The target was the N-terminal domain of Rho termination factor from Alphaproteobacteria.

Target sequence: MAKQSKEQKETVARVMHEYKHGELKSGTGADVKSPQQAKAIALHEAGATNQEDAKTNRENLRETKAKERKGETAEAEKEGKGAQKRTMAKYTDGRSSGGSDKTKDELYHEAQKRDIQGRSKMSKGELEKALS

Starting binder sequence: SELERYRRAYRRAYRRMERLARRVERLREATGMSPAQVDLLRGVEMALSPPLPFNPANPEASLFQVQVNIDLYREALREAQ

Here is the predicted structure of the unmutated complex.
């Protein structure tokens, strides 16, 4: 149960990342613009919807994890498997995507990635604001 | 019973989720929020309200949906702060 829950949270993180970055498509190929639809897709792919029986949920999760391993997801195809791995690691490293626990150094690295001007002179709080 | 344990856990998680939702709302309204921060917080509020009701036929999935909401609210708070 705990292992399956971790794998399920990884999938939810990936799908919500795809939604946030305009990468998530519906089953018809249309862009997903509704956050409610994005959540529904995430739960279905994670085998965690309370609208399906347990067997179907397990099968969905198994299929999803195979696609994630192969890099056959939108995040992996558009941003690379490394990006997908980093997205999923936020929920699996025991620090729970520690935004409240991010150090100044971690925030500085993110600011560098986004090419934020003046980042070397920013306090931790200023970095947090800039990285919104 | 096992069902009762899941129902109690669901209620506890739901209350935690509601507290986080209120924190998101307050932060979104705080002075000094950038448009990007406001959009991030509004997005999570729209996505996560309300979770599906507890389904006794699927107690594990019912609880998980609330836990996902908790995790997503927490992530939005971390990103916006």
């Amino acid at each position: 149960m705990a292992k399956q829950s971790k794998e399920q949270k990884e999938t939810v993180a990936r799908v919500m990342h795809e939604y946030k970055h305009g990468e998530l498509k519906s089953g018809t190929g249309a862009d997903v613009k509704s956050p409610q639809q994005a959540k529904a897709i995430a739960l279905h792919e994670a085998g965690a919807t309370n609208q399906e029986d347990a067997k179907t949920n397990r099968e969905n999760l198994r299929e999803t994890k195979a696609k994630e391993r192969k890099g056959e997801t939108a995040e992996a195809e558009k941003e690379g498997k490394g990006a997908q791995k980093r997205t999923m690691a936020k929920y699996t490293d025991g620090r729970s995507s520690g935004g409240s626990d991010k150090t100044k150094d971690e925030l500085y690295h993110e600011a560098q990635k986004r090419d934020i001007q003046g980042r070397s002179k920013m306090s931790k709080g200023e970095l947090e604001k800039a990285l919104s | 019973s096992e069902l009762e344990r899941y129902r109690r856990a669901y209620r506890r998680a739901y209350r935690r989720m509601e507290r986080l939702a209120r924190r998101v709302e307050r932060l979104r309204e705080a002075t000094g929020m950038s448009p990007a921060q406001v959009d991030l917080l509004r997005g999570v509020e729209m996505a996560l309200s309300p979770p599906l009701p507890f389904n006794p036929a699927n107690p594990e999935a019912s609880l998980f949906q609330v836990q996902v909401n908790i995790d997503l609210y927490r992530e939005a708070l971390r990103e916006a702060q």

Every structure here was modeled, and every binding outcome was a prediction from those models, not a measurement.

## Step 1: P51Y

We begin in a binder loop with P51Y, which left predicted binding about unchanged. Pro51 had only grazed the target's Lys39. The tyrosine variant could not be placed reliably, so its contacts offered no explanation, and the starting design stayed.

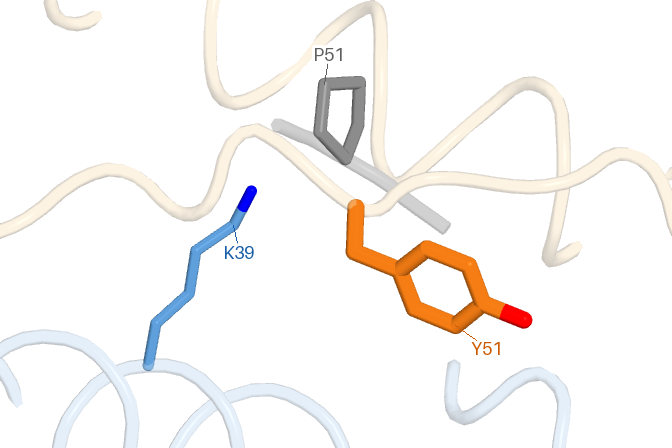
P51Y beside target Lys39, with the old side chain in gray, the new one in orange and the target residue in blue. The close-ups each come from a single predicted structure, whose polar contacts are dashed; the text follows the consensus of the predictions, so the two can differ.

## Step 2: A47G/S62K

The pair A47G/S62K ranked about level with the start and was set aside. In helix 2, glycine gave up alanine's packing on target Pro35, and in helix 3, lysine lost serine's hydrogen bond to target Asn50. The binder shifted and formed hydrogen bonds to target Lys39 and Ala48, which may have offset the losses.

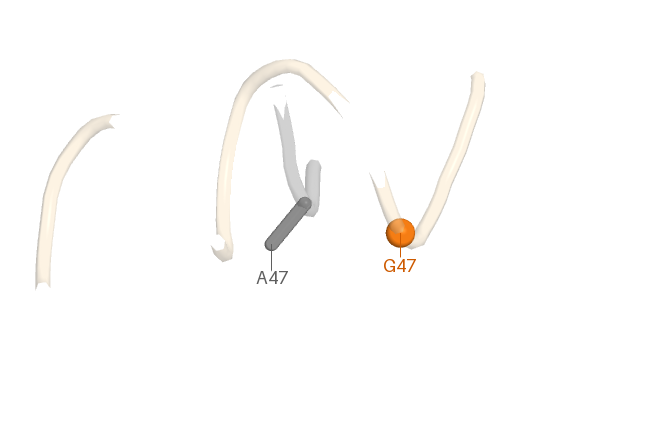
A47G, with the old binder laid onto the new pose and no target residue near enough to draw.

## Step 3: L52T/L72M

With L52T/L72M, predicted binding improved, and this became the best design so far. In the loop, Thr52 lost leucine's packing on target Asn50 and Gln51. In helix 3, where Leu72 had hardly reached the target, Met72 settled against its Met16, Pro35 and Lys39. The longer, flexible side chain plausibly fitted that patch better, but the pose also moved, and neither mutation was tested alone.

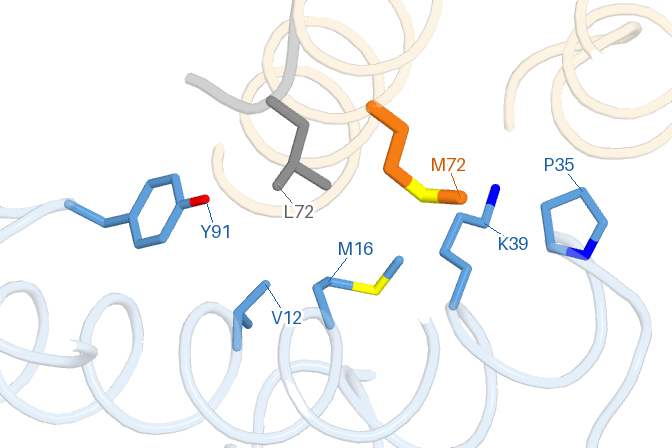
L72M among target Val12, Met16, Pro35, Lys39 and Tyr91.

## Step 4: N55H/N58S/E75Q

N55H/N58S/E75Q was computed to be roughly neutral and was not kept. In the binder loop, His55 rested against target Asn50, and Ser58 hydrogen-bonded to that residue in place of the target's Glu52 backbone. In helix 3, uncharged Gln75 lost the salt bridge to target Lys20. Gains and losses may have cancelled.

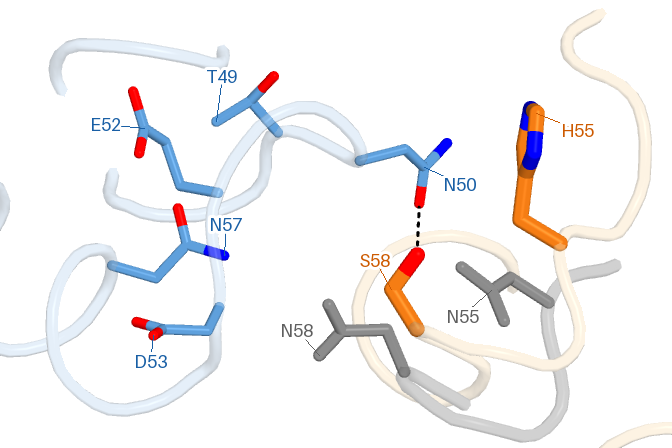
N58S and N55H near target Asn50, Glu52 and Asn57.

## Step 5: N58Q

The single loop mutation N58Q ranked higher and was carried forward. Glutamine kept asparagine's hydrogen bond to the backbone of target Glu52, then added packing on the target's Asp53 and Ala54 and a hydrogen bond to its Asn57. Notice how small the change was: one extra methylene apparently let the same amide reach more partners.

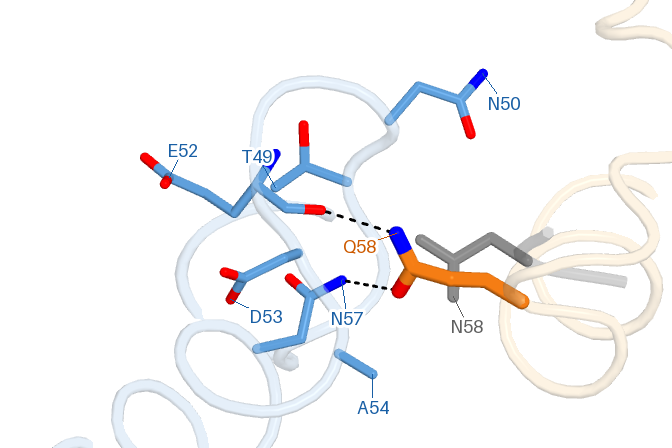
N58Q alongside target Glu52, Asp53, Ala54 and Asn57.

## Step 6: T52Q/Q67E

Next came T52Q/Q67E, which reduced predicted binding and was dropped. The loop's Gln52 gained a hydrogen bond to target Asn50, but in helix 3, Glu67 lost glutamine's packing on target Lys9. You might have expected glutamate to pair with that lysine, yet no salt bridge appeared.

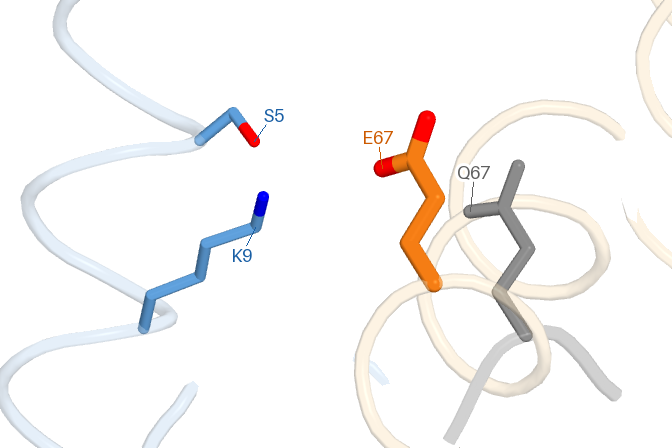
Q67E near target Ser5 and Lys9.

## Step 7: A61F/E75W

A61F/E75W, both in helix 3, ranked far lower and was discarded. Ala61 had sat against target Ala48, and Glu75 had formed a salt bridge with target Lys20. Large aromatic rings might have crowded these sites, and tryptophan removed a charge, but without a trustworthy pose the cause remained open.

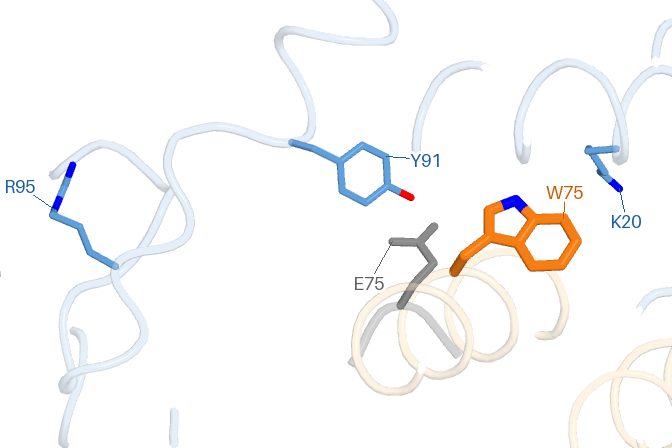
E75W with target Lys20, Tyr91 and Arg95.

## Step 8: T52Q

On its own, T52Q left predicted binding essentially unchanged, so threonine stayed. Glutamine again hydrogen-bonded to target Asn50, which threonine only brushed, but the bond brought no clear benefit. Looking back, this pointed to Q67E as the likely liability in step 6.

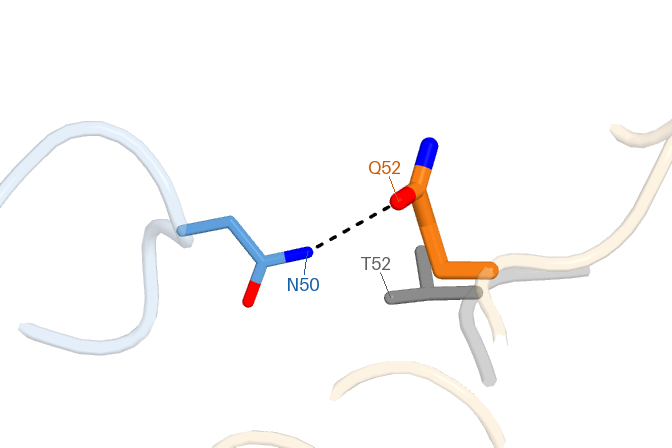
T52Q next to target Asn50.

## Step 9: Q58N/Q65E/R74E

Q58N/Q65E/R74E was computed to be unfavorable and went no further. The shorter Asn58 lost hold of target Asp53, Ala54 and Asn57. In helix 3, Glu65 traded hydrogen bonds with the target's Ala48 backbone and Asn50 for a salt bridge to its Lys39, while position 74 made no lasting contact either way. Undoing step 5 probably contributed to the decline.

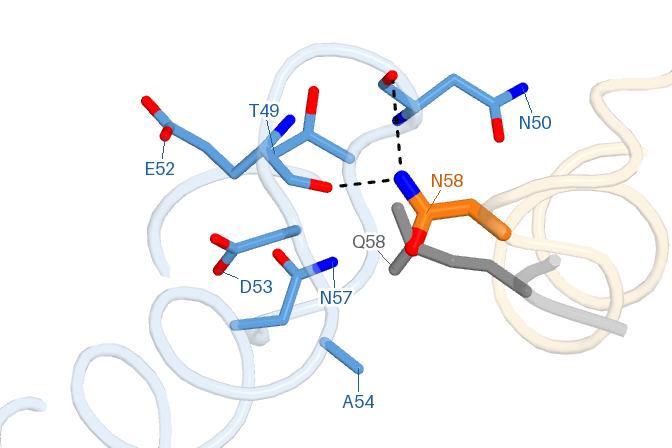
Q58N opposite target Glu52, Asp53, Ala54 and Asn57.

## Step 10: V68L

V68L, in helix 3, was predicted to destabilize the complex, and valine stayed. Val68 had rested on target Val12, whereas leucine leaned on the target's Lys39 and Leu43. Both side chains were hydrophobic, so the cost in this setting may have come from leaving Val12.

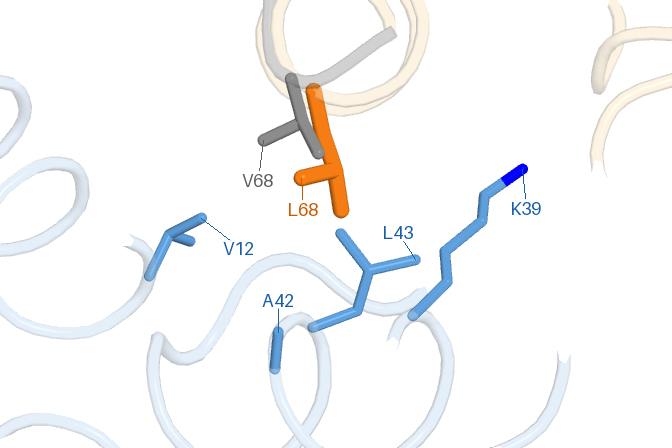
V68L among target Val12, Lys39, Ala42 and Leu43.

## Step 11: Q58N/F64L

Predicted binding fell sharply with Q58N/F64L, which was rejected. In helix 3, Phe64 had spanned target Gln8, Lys9, Val12, Leu43, Ala46 and Ala48, and leucine retained only Gln8, Val12 and Ala48. Asn58 lost glutamine's hydrogen bonds, the pose moved, and binder Glu79 parted from target Lys20. The damage could not be assigned to either mutation alone.

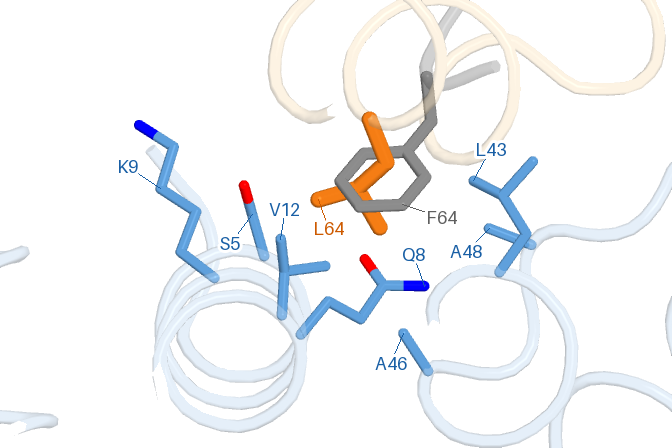
F64L with target Gln8, Lys9, Val12, Leu43, Ala46 and Ala48.

## Step 12: F64P

F64P ranked about the same as the best design so far and was not adopted. Proline, usually awkward in a helix, kept only target Gln8 and Ala48 from the ring's partners. The binder resettled, bringing its Glu60 backbone to target Gln8 and its Val68 to target Lys39. Those contacts may have compensated, and the aromatic ring seemed dispensable.

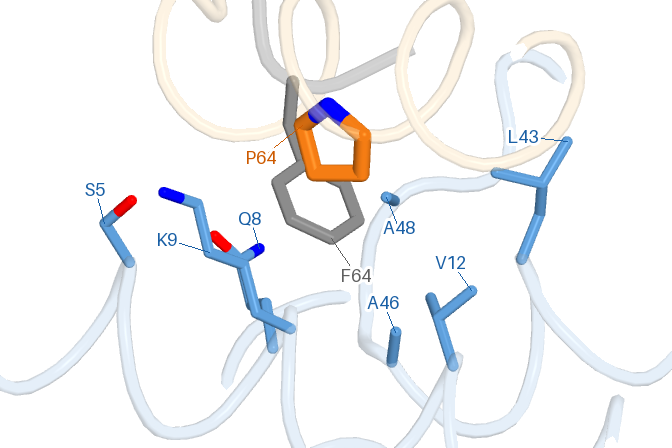
F64P near target Gln8, Lys9, Val12 and Ala48.

## Step 13: N69Y

N69Y, in helix 3, was computed to be strongly unfavorable and was left behind. Asparagine had hydrogen-bonded to target Lys39. Tyrosine may have been too bulky there, though the modeled complex was too uncertain to show it.

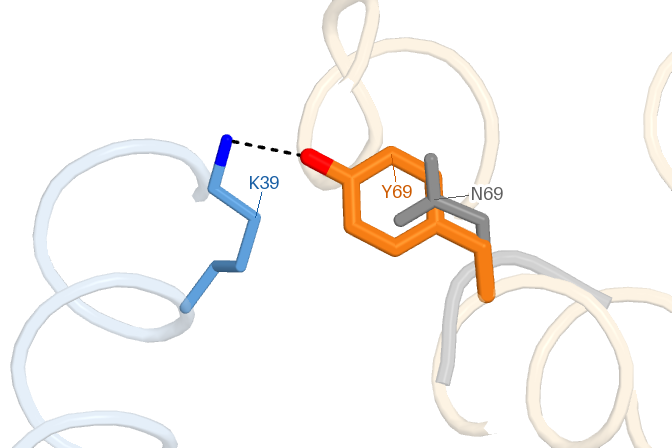
N69Y beside target Lys39.

## Step 14: R74Y

Farther along helix 3, R74Y greatly reduced predicted binding and was not kept. Arginine had no stable partner, while tyrosine lay against target Asp105 and His109 and hydrogen-bonded to the Asp105 backbone. Meanwhile the binder moved, its Gln58 leaving target Ala54 and its Gln65 losing the bond to target Asn50. The new contacts may have come at the main site's expense.

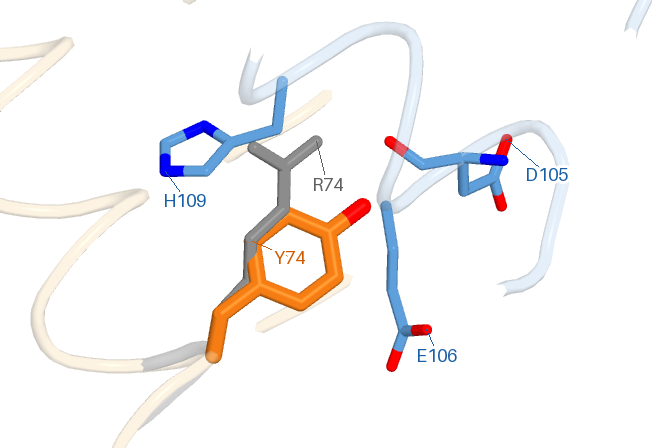
R74Y near target Asp105, Glu106 and His109, with the old binder laid onto the new pose.

## Step 15: A47E/L48F/E79S

A47E/L48F/E79S ranked far below the best design so far and was dropped. In helix 2, Ala47 and Leu48 had packed against target Pro35 and Lys39 respectively, but their larger replacements made only glancing contact. In helix 3, Ser79 lost the salt bridge to target Lys20. Any of these losses could have mattered.

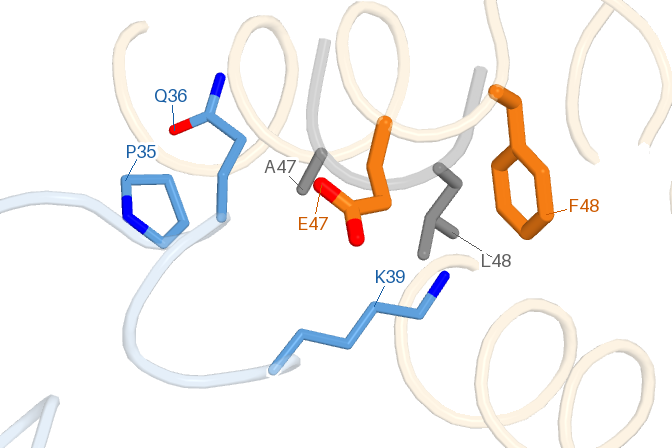
A47E and L48F with target Pro35, Gln36 and Lys39.

## Step 16: N69D

N69D was predicted to stabilize the complex and joined the best design so far. The hydrogen bond to target Lys39 became a salt bridge. Compare this with tyrosine in step 13: aspartate kept asparagine's size and added a complementary charge, which probably explained their opposite outcomes.

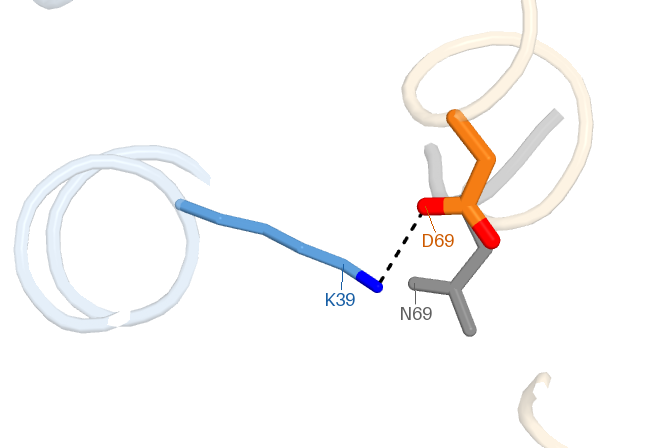
N69D beside target Lys39.

## Step 17: T52Q/F64I/V68L

T52Q/F64I/V68L improved predicted binding, and all three mutations were retained. Gln52 hydrogen-bonded to target Asn50, and Ile64 covered less than phenylalanine had, touching target Gln8, Lys9 and Ala48. Leu68 kept valine's contact with target Val12 and also reached Met16, Lys39 and Leu43.

Recall that V68L alone had ranked lower. A smaller neighbor one helical turn away may have made room for leucine, although Gln52 and Asp69 were also new since that attempt.

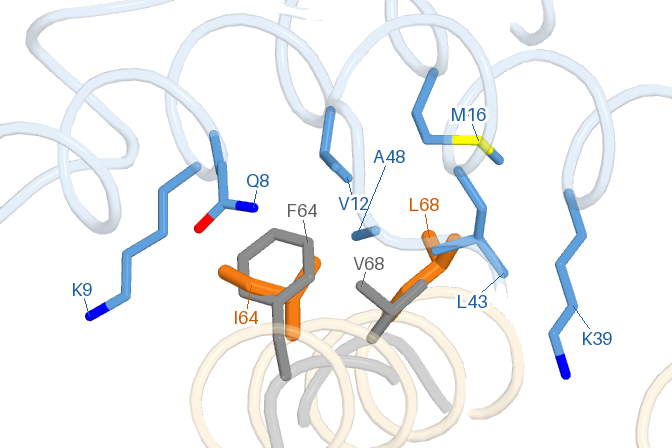
F64I and V68L with target Gln8, Lys9, Val12, Met16, Lys39, Leu43 and Ala48.

## Step 18: Q52I/L68V/R74E

Q52I/L68V/R74E made little difference to predicted binding and was not adopted. Ile52 replaced the hydrogen bond to target Asn50 with packing. Val68 lost target Met16 but held Val12, Lys39 and Leu43, and Glu74, like arginine, found no steady partner. Enough packing apparently survived to make the exchange tolerable.

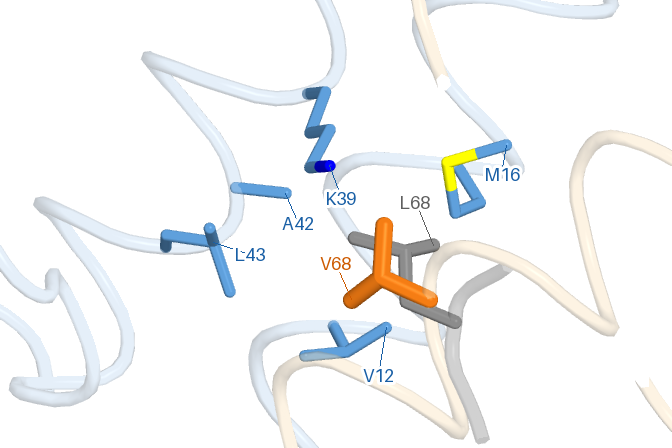
L68V among target Val12, Met16, Lys39 and Leu43.

## The design and its interface

The best design overall came from step 17. It carried L52Q/N58Q/F64I/V68L/N69D/L72M relative to the start, ranked far higher, and had a confidently predicted interface.

Final binder sequence: SELERYRRAYRRAYRRMERLARRVERLREATGMSPAQVDLLRGVEMALSPPQPFNPAQPEASLIQVQLDIDMYREALREAQ

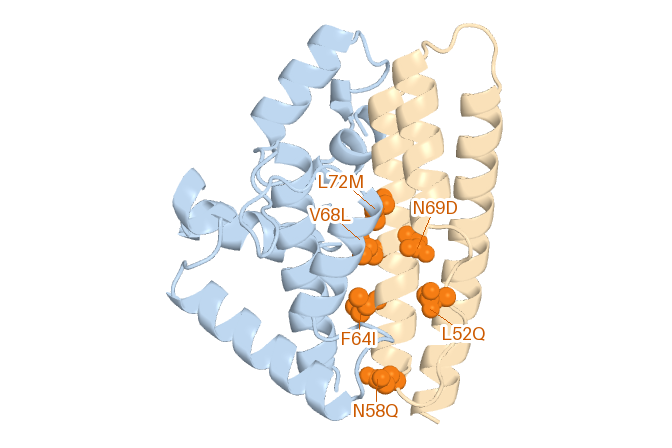
The whole final complex, with the target in pale blue, the binder in pale orange and the side chains that differ from the start as orange spheres.

So what did this target want from a binder? The predictions favored a hydrophobic face on helix 3, with Ile64, Leu68 and Met72 covering the target from Gln8 and Ala48 across Val12 and Leu43 to Met16 and Pro35. Binder positions 64 and 68 seemed best chosen together, and 64 did not need to be aromatic.

Around that face, the clearest predicted gains came from a compact acid at binder position 69, paired with target Lys39, and a glutamine at 58, long enough to reach target Asn57. The favored binder also kept Gln65 bonded to the target's Ala48 backbone and Asn50, and Glu75 paired with its Lys20. Binder position 52 was tolerant.

The predictions disfavored tyrosine at binder positions 69 and 74. Less certainly, since these mutations came in groups, they disfavored larger residues at 47, 48 and 61 and glutamate at 65 or 67. Overall, they tended to favor side chains that strengthened or extended the contacts already at the main site.